Side-chain preferences of a minibinder against a STAS domain protein

The binder covers a largely helical surface of a STAS domain-containing protein from Streptomycetaceae, where methionine, leucine, valine and phenylalanine side chains lie among histidines and other polar residues. All structures and outcomes described here come from computational prediction and assessment of the interface, not from measurement.

Target sequence: MHVTTLIDATTAWIIPDGEIDQGALPKLHAVLEALPQDVTELVWDLQSTPFMDMAGLHLLVDPQPPTHPRHITVTGMHPQPLHLLHTAAQVFPTLGFTELLPDARAHEAA

Starting sequence of the 82-residue minibinder: SLSREEKEQYFAEAMERPRVRALWERLKREHGLSPEQQAEVVEKAMKLVVNMAEGEEARKAALDRFERYALTALEDVAAHLN

Computed backbone of the complex, before any changes:
Amino acid sequence: MHVTTLIDATTAWIIPDGEIDQGALPKLHAVLEALPQDVTELVWDLQSTPFMDMAGLHLLVDPQPPTHPRHITVTGMHPQPLHLLHTAAQVFPTLGFTELLPDARAHEAA
Amino acid sequence: SLSREEKEQYFAEAMERPRVRALWERLKREHGLSPEQQAEVVEKAMKLVVNMAEGEEARKAALDRFERYALTALEDVAAHLN
């Protein structure tokens, strides 16, 4: 899997190319570990990710250790990842999935 | 591609496979699941599996993939009830 990383100020854009499943996690972990310490916002751009499983989704919502939290947003979701995220937010209401949903992010910012 | 009802049927079949059955019996014991909690875990796992299986087609390998999905979803839901 190829991953493009773009850093603008304190925002990192992470753009995977391919499916995000358990096999993709080592590469994504390596990308996250390489991020500069001063990055405070992380954007998952999933325009090239047509499929995701729960292992991938857990990494998206909690990509950092508790001692170095960043603000996480997701954009460009295909139907399957979006539907999985929506269901995961209902199934696990306290695990932060709701905050990644497009409508929920709008409500939170209000 | 498979309908929602067909995916639910594949999930039900996966629940009868030896690996999934063994995992499920272990999870019920380890988490001390009541009958109501057991029904809740199965219902939530099915919802996740249906979404993980979006775009699946009726192929001979489909049941093996539903087994993987069921193993992942059951463990995930059971671990986050307590």
């Amino acid at each position: 899997m190829h991953v493009t990383t773009l850093i603008d100020a304190t925002t990192a854009w992470i753009i995977p190319d391919g499916e995000i499943d358990q096999g993709a996690l080592p590469k994504l972990h390596a990308v996250l570990e390489a991020l500069p310490q001063d990055v405070t916002e992380l954007v998952w751009d999933l325009q090239s990710t047509p499929f995701m499983d729960m292992a991938g989704l857990h990494l998206l919502v909690d990509p950092q250790p508790p001692t170095h939290p960043r603000h996480i947003t997701v954009t460009g979701m295909h139907p399957q990842p979006l539907h999985l995220l929506h269901t995961a937010a209902q199934v696990f209401p306290t695990l932060g999935f709701t905050e990644l949903l497009p409508d929920a992010r709008a409500h939170e910012a209000a | 591609s498979l309908s929602r009802e067909e995916k639910e049927q594949y999930f039900a079949e996966a629940m009868e496979r030896p690996r999934v059955r063994a995992l499920w019996e272990r999870l019920k014991r380890e988490h001390g699941l009541s009958p109501e909690q057991q029904a809740e875990v199965v219902e939530k796992a099915m919802k996740l599996v249906v979404n993980m299986a979006e775009g699946e087609e009726a192929r001979k390998a489909a049941l093996d993939r539903f087994e993987r999905y069921a193993l992942t979803a059951l463990e995930d839901v059971a671990a986050h009830l307590n």

The starting binder meets the target through helix 3, the loop after it, and helix 4. Each trial is compared with the parent sequence, meaning the best design up to that point. Target residues are labeled as such, and all others belong to the binder.

Trial 1 makes K44T in helix 3, and computed binding drops sharply. K44 rests against target V91, whereas the threonine variant cannot be placed reliably on the target. The shorter, branched side chain may be unable to reach that valine.

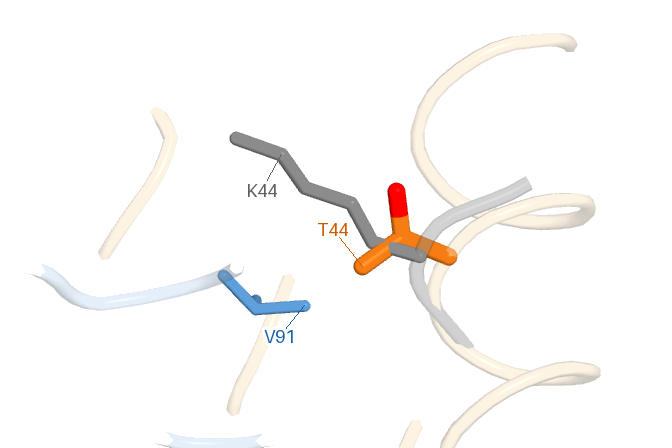
K44T beside target V91, with the old side chain in gray, the new one in orange and target residues in blue. Here and below, any dashes link polar atoms that lie close in one sampled model; only those that persist from model to model count as bonds in the text.

In trial 2, M52Q in helix 3 is disfavored by the calculation. M52 lies against target D53, M54 and L84, and with glutamine the model finds no dependable binding arrangement. The two side chains are similar in length, so the likely cost is a polar amide beside hydrophobic residues.

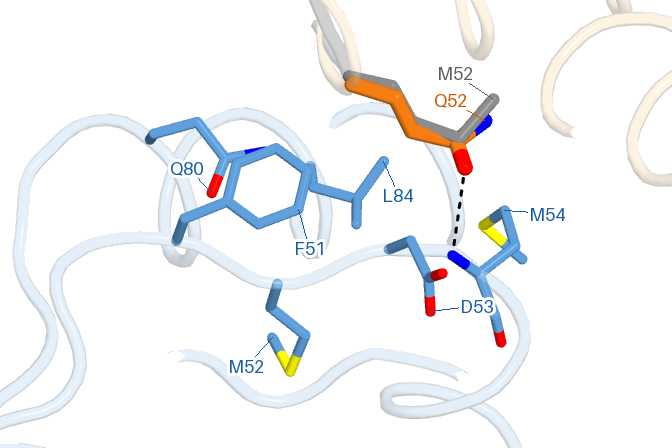
Binder mutation M52Q with target F51, M52, D53, M54, Q80 and L84.

Trial 3 introduces N51A, also in helix 3, and computed binding rises greatly. The asparagine touches target H83 and L84 and hydrogen-bonds to target T87. Alanine gives up that bond but stays in contact with the same residues, and a backbone hydrogen bond to target Q80 now comes from M52 instead of position 51. A small methyl group probably lets the helices fit together more closely. N51A is carried forward.

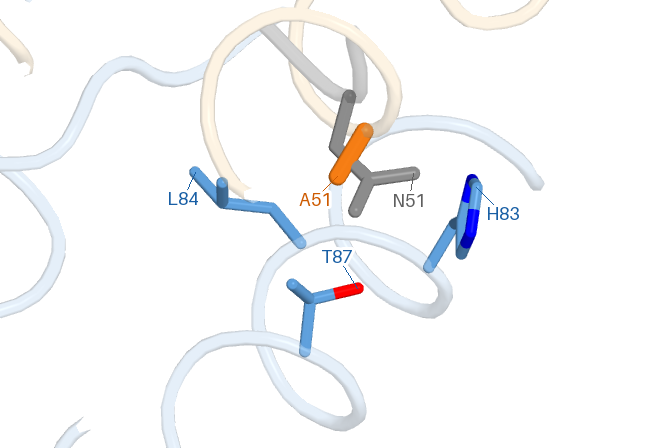
N51A with target H83, L84 and T87.

Q37A, in trial 4, leaves computed binding essentially unchanged. Neither side chain makes a lasting target contact from this earlier part of helix 3, and the parent sequence keeps Q37.

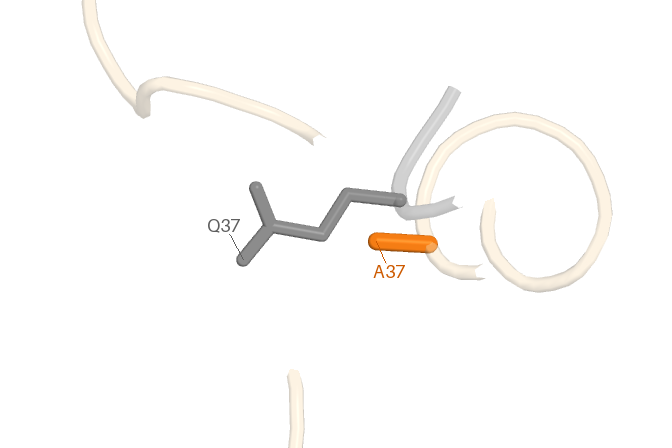
Q37A, with no target residue near enough to be drawn.

Trial 5 tests E54L in the loop after helix 3, which is expected to reduce affinity substantially. E54 touches target Q80 and hydrogen-bonds to target H83, while leucine touches both but cannot form that bond. Nearby, A51 loses contact with target H83 and takes over from M52 the backbone bond to target Q80. A new salt bridge between R65 and target E19 does not compensate, suggesting that the histidine needs a polar partner.

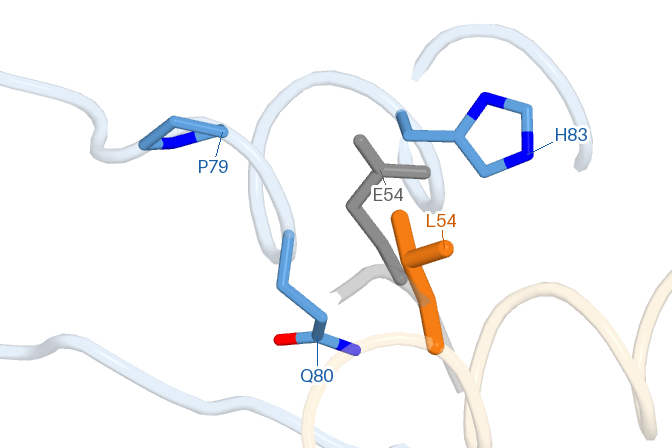
E54L with target P79, Q80 and H83.

With L48K in trial 6, the design is far less likely to bind, by the model. L48 projects from helix 3 into a mostly hydrophobic patch formed by target T87, A88, V91 and F92. The lysine variant has no reliable placement, plausibly because burying a charge there is costly.

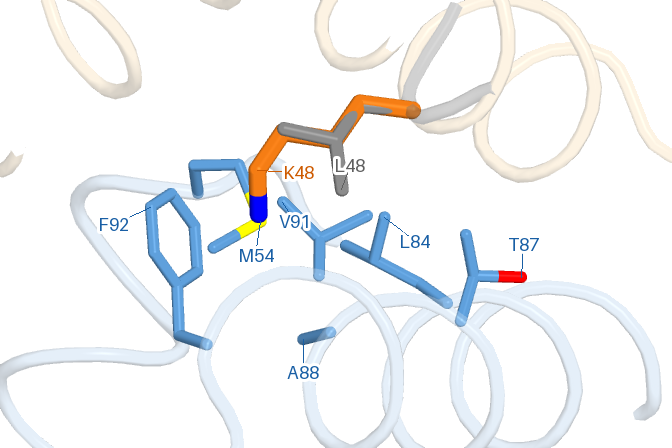
L48K laid onto the earlier design's pose, with target M54, L84, T87, A88, V91 and F92.

Trial 7 makes D76S in helix 4, and the calculation favors it. The aspartate hydrogen-bonds to target H58 and lies against both that histidine and target F92. Serine keeps the hydrogen bond and rests against target M54 instead. It appears to satisfy the histidine without holding a charge beside hydrophobic groups. D76S joins N51A in the parent sequence.

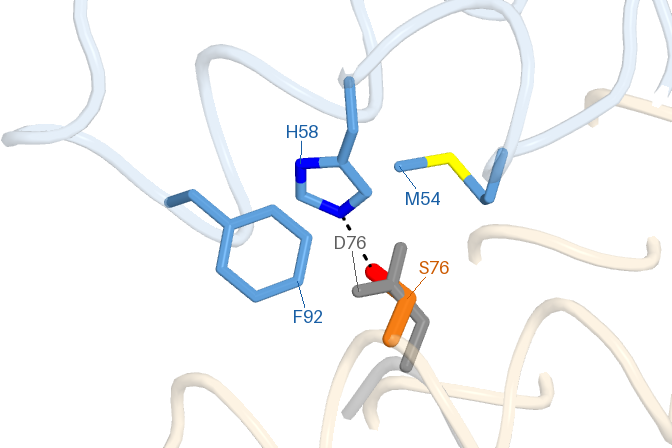
D76S with target M54, H58 and F92.

In trial 8, L48Y lowers computed binding steeply. In this parent sequence, leucine contacts target M54, T87, A88, V91 and F92. Tyrosine loses target F92 and reaches target L57 and L84, while K47 gains contact with target V91 and T72 with target M54. Touching more residues does not ensure a better fit, and the large ring with its hydroxyl may suit this patch poorly.

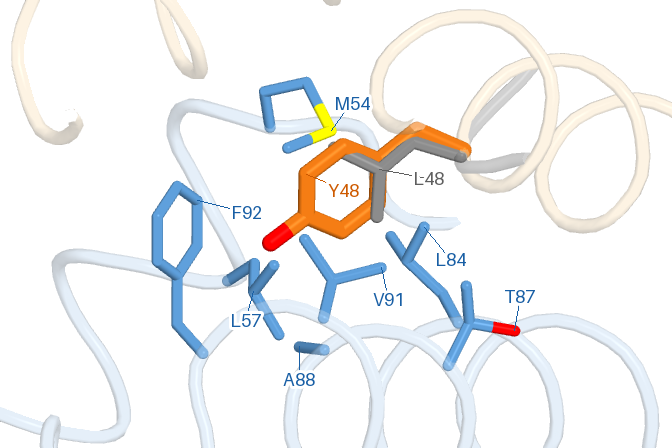
L48Y with target M54, L57, L84, T87, A88, V91 and F92.

M52H, in trial 9, is strongly disfavored by the calculation. Methionine contacts target D53, M54 and L84 and bonds through its backbone to target Q80, but histidine maintains no contact with the target. A rigid, polar ring seems a poor substitute for a flexible, nonpolar chain.

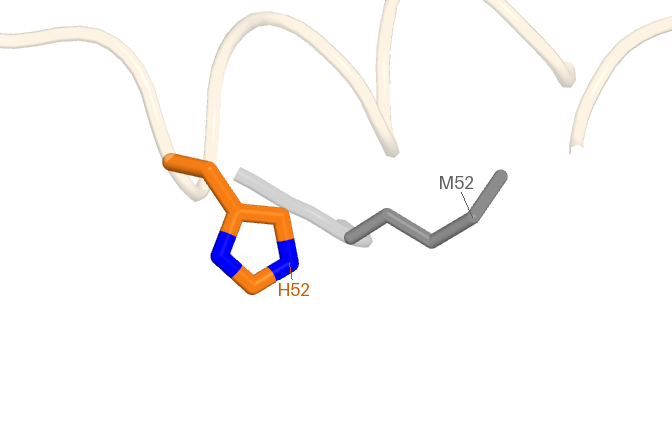
M52H with the old binder laid onto the new pose and no target residue near enough to be drawn.

Trial 10 introduces T72S in helix 4, which is expected to enhance affinity. Threonine only grazes target D53 and M54, whereas serine settles against the former and hydrogen-bonds to the backbone of the latter. Elsewhere, E54 adds packing against target H83, and R68 forms salt bridges with target E19 and D21. Removing the branching methyl may let the hydroxyl approach the target backbone. T72S is retained.

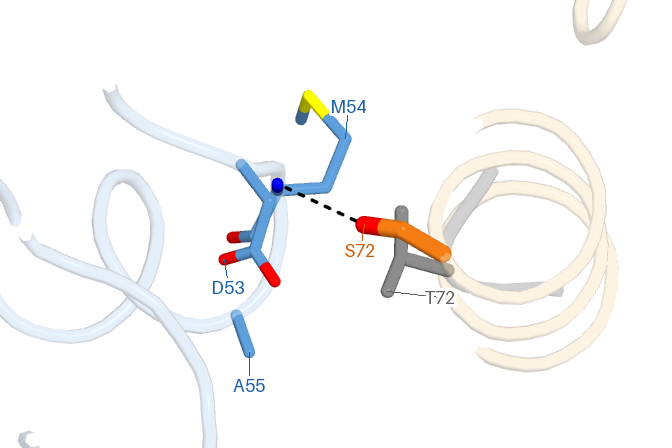
T72S with target D53, M54 and A55.

In trial 11, V77K in helix 4 makes binding much less likely, by the model. V77 sits against target F92, and the lysine variant yields no trustworthy complex. The aromatic ring presumably prefers an uncharged, nonpolar neighbor here.

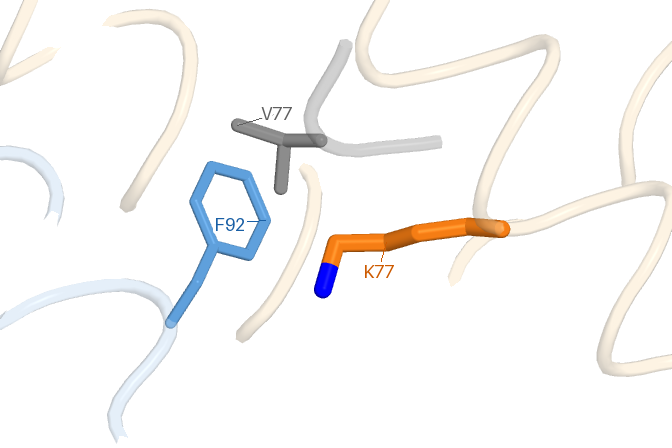
V77K laid onto the earlier design's pose, with target F92.

Trial 12 tests K44W, and computed binding goes down. Both side chains touch target V91, so the contacts alone do not explain the loss. Taken with K44T, it suggests a preference for the flexible reach or the charge of lysine.

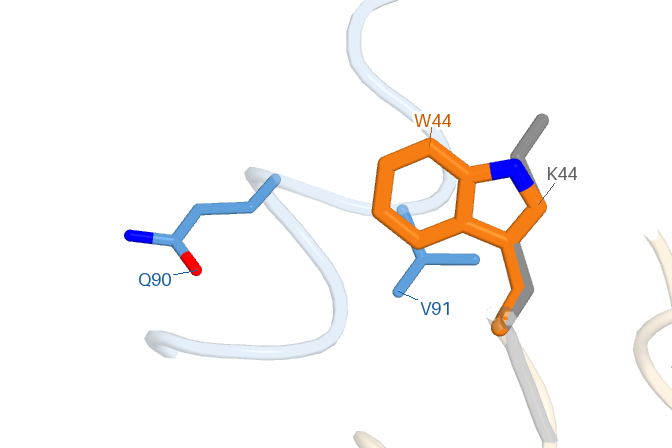
K44W with target Q90 and V91.

For K47R in trial 13, the calculation shows no clear preference. K47, in helix 3, leans on target V91, while arginine only brushes target T87, Q90 and V91. Either long, positive side chain seems acceptable, and the parent sequence keeps lysine.

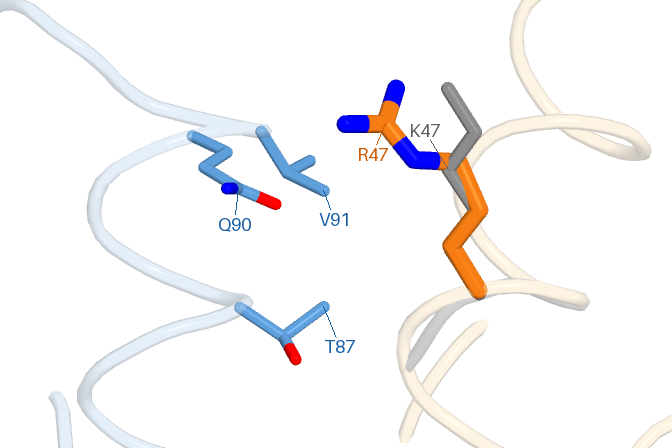
K47R with target T87, Q90 and V91.

Trial 14 makes V77L, and predicted affinity stays about level. Leucine preserves the contact with target F92, although E54 loses its packing against target H83. Set beside V77K, this implies that nonpolar character matters more here than exact size. V77 remains in place.

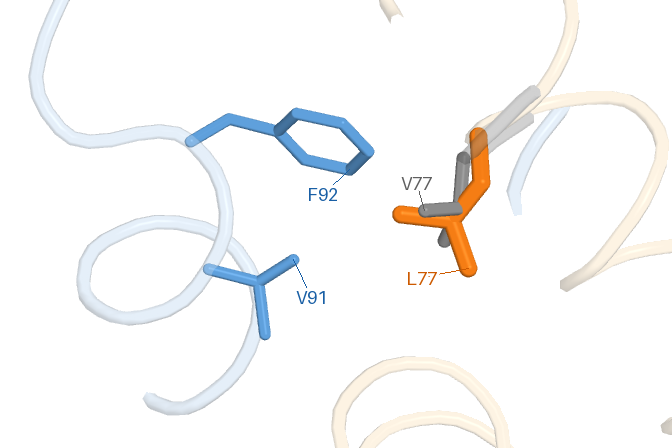
V77L with target V91 and F92.

A51L, in trial 15, causes a large fall in computed binding. Leucine touches target H83, L84 and T87, as alanine does, but L48 loses contact with target A88, E54 with target P79, and R68 with target F51. The added bulk probably props the surfaces apart, consistent with the result for N51A.

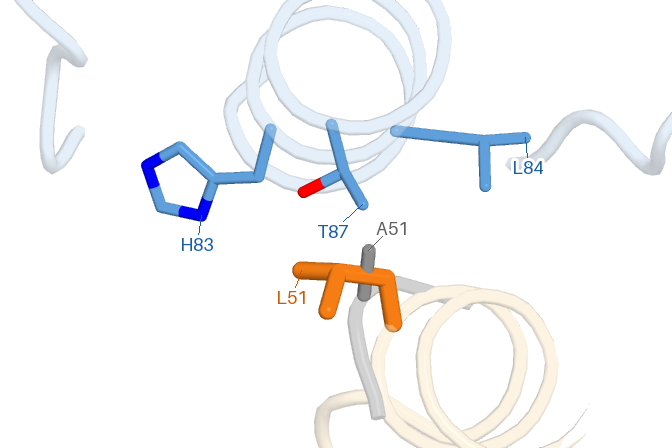
A51L with target H83, L84 and T87.

In trial 16, M52S is expected to reduce affinity greatly. Serine retains the backbone hydrogen bond to target Q80 but loses methionine's contacts with target D53 and L84. Since glutamine and histidine also fare poorly, the position appears to need both length and nonpolar character.

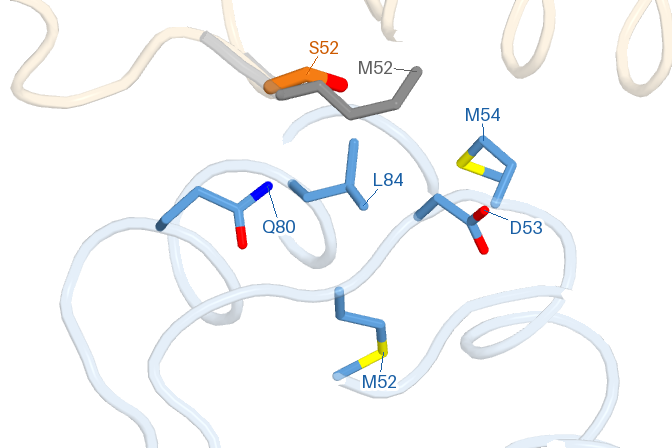
Binder mutation M52S with target M52, D53, M54, Q80 and L84.

Trial 17 places K60P in a binder loop, and the design is more likely to bind, by the model. Neither residue holds a contact with the target, and R68 loses both its salt bridge to target E19 and its contact with target F51. The contacts therefore do not explain the gain, though proline may stiffen the loop in a useful shape. K60P enters the parent sequence.

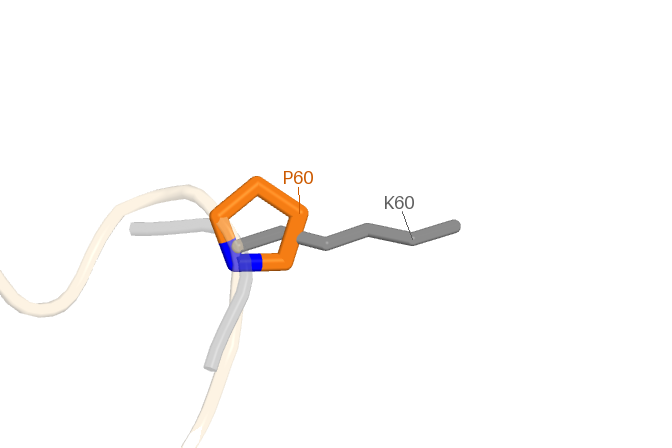
K60P, with no target residue near enough to be drawn.

Trial 18 repeats A51L with P60 present, and the calculation disfavors it. Leucine again touches target H83, L84 and T87, and it takes over from M52 the backbone bond to target Q80. L48 loses contact with target T87 and V91, once more suggesting that bulk at position 51 disturbs neighboring packing.

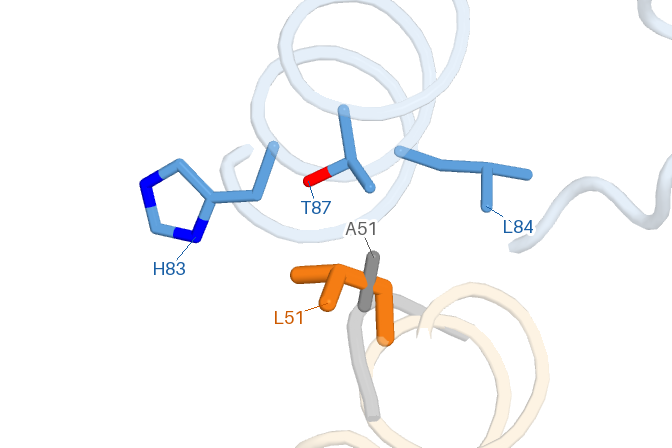
A51L with target H83, L84 and T87.

With S72D in trial 19, computed binding is about the same. Serine hydrogen-bonds to the backbone of target M54. Aspartate bonds to the backbones of target M54 and A55 and lies against target D53 and M54, but it brings its negative charge close to that of target D53. Repulsion may cancel the benefit of the added bonding, and S72 is kept.

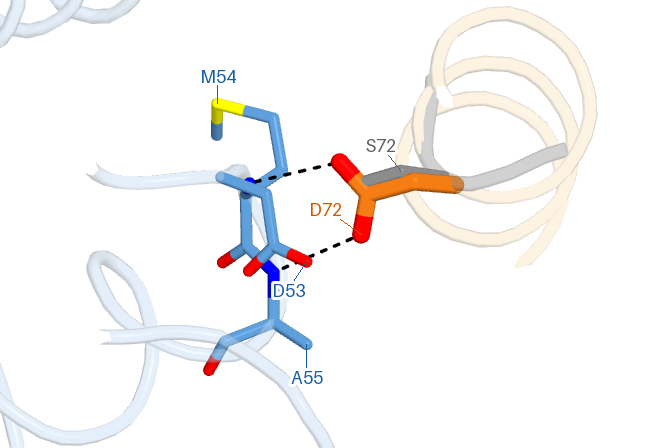
S72D with target D53, M54 and A55.

The best design overall carries N51A+K60P+T72S+D76S. It is far more likely to bind than the starting sequence, by the model, and its interface is predicted with confidence.

Final sequence: SLSREEKEQYFAEAMERPRVRALWERLKREHGLSPEQQAEVVEKAMKLVVAMAEGEEARPAALDRFERYALSALESVAAHLN

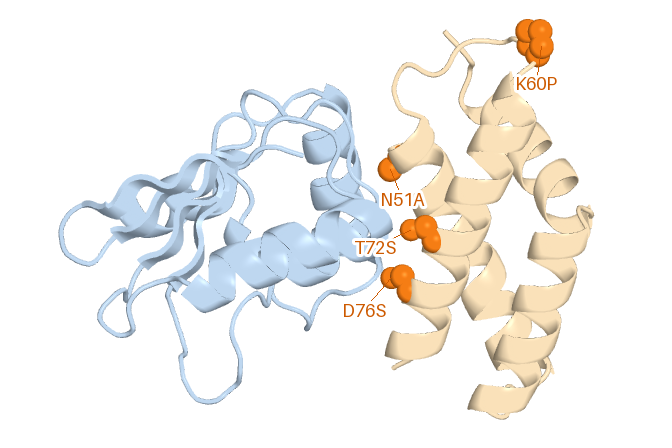
The final complex, with the target in pale blue, the binder in pale orange and the side chains changed by N51A+K60P+T72S+D76S as orange spheres.

Against this target, the predictions favor a nonpolar center with closely matched side-chain sizes. Leucine at position 48 covers target M54, T87, A88, V91 and F92, methionine at 52 reaches target D53 and L84, and a small alanine at 51 fits against target H83, L84 and T87. Valine or leucine at 77 suits target F92. Beside target V91, the model prefers lysine at 44 and accepts lysine or arginine at 47.

Around that center, the predictions favor well-placed hydrogen bonds: glutamate at 54 for target H83, serine at 76 for target H58, and serine or aspartate rather than threonine at 72 for the backbone of target M54. Proline is favored at 60, outside the contact surface. The final model also pairs R68 with target D21, Y69 with target F51, and H80 with target H58, F92 and L95, although no trial varies these positions. The calculation argues against lysine at 48 or 77, tyrosine at 48, larger residues at 51, short or polar residues at 52, threonine or tryptophan at 44, and leucine in place of the hydrogen-bonding glutamate at 54.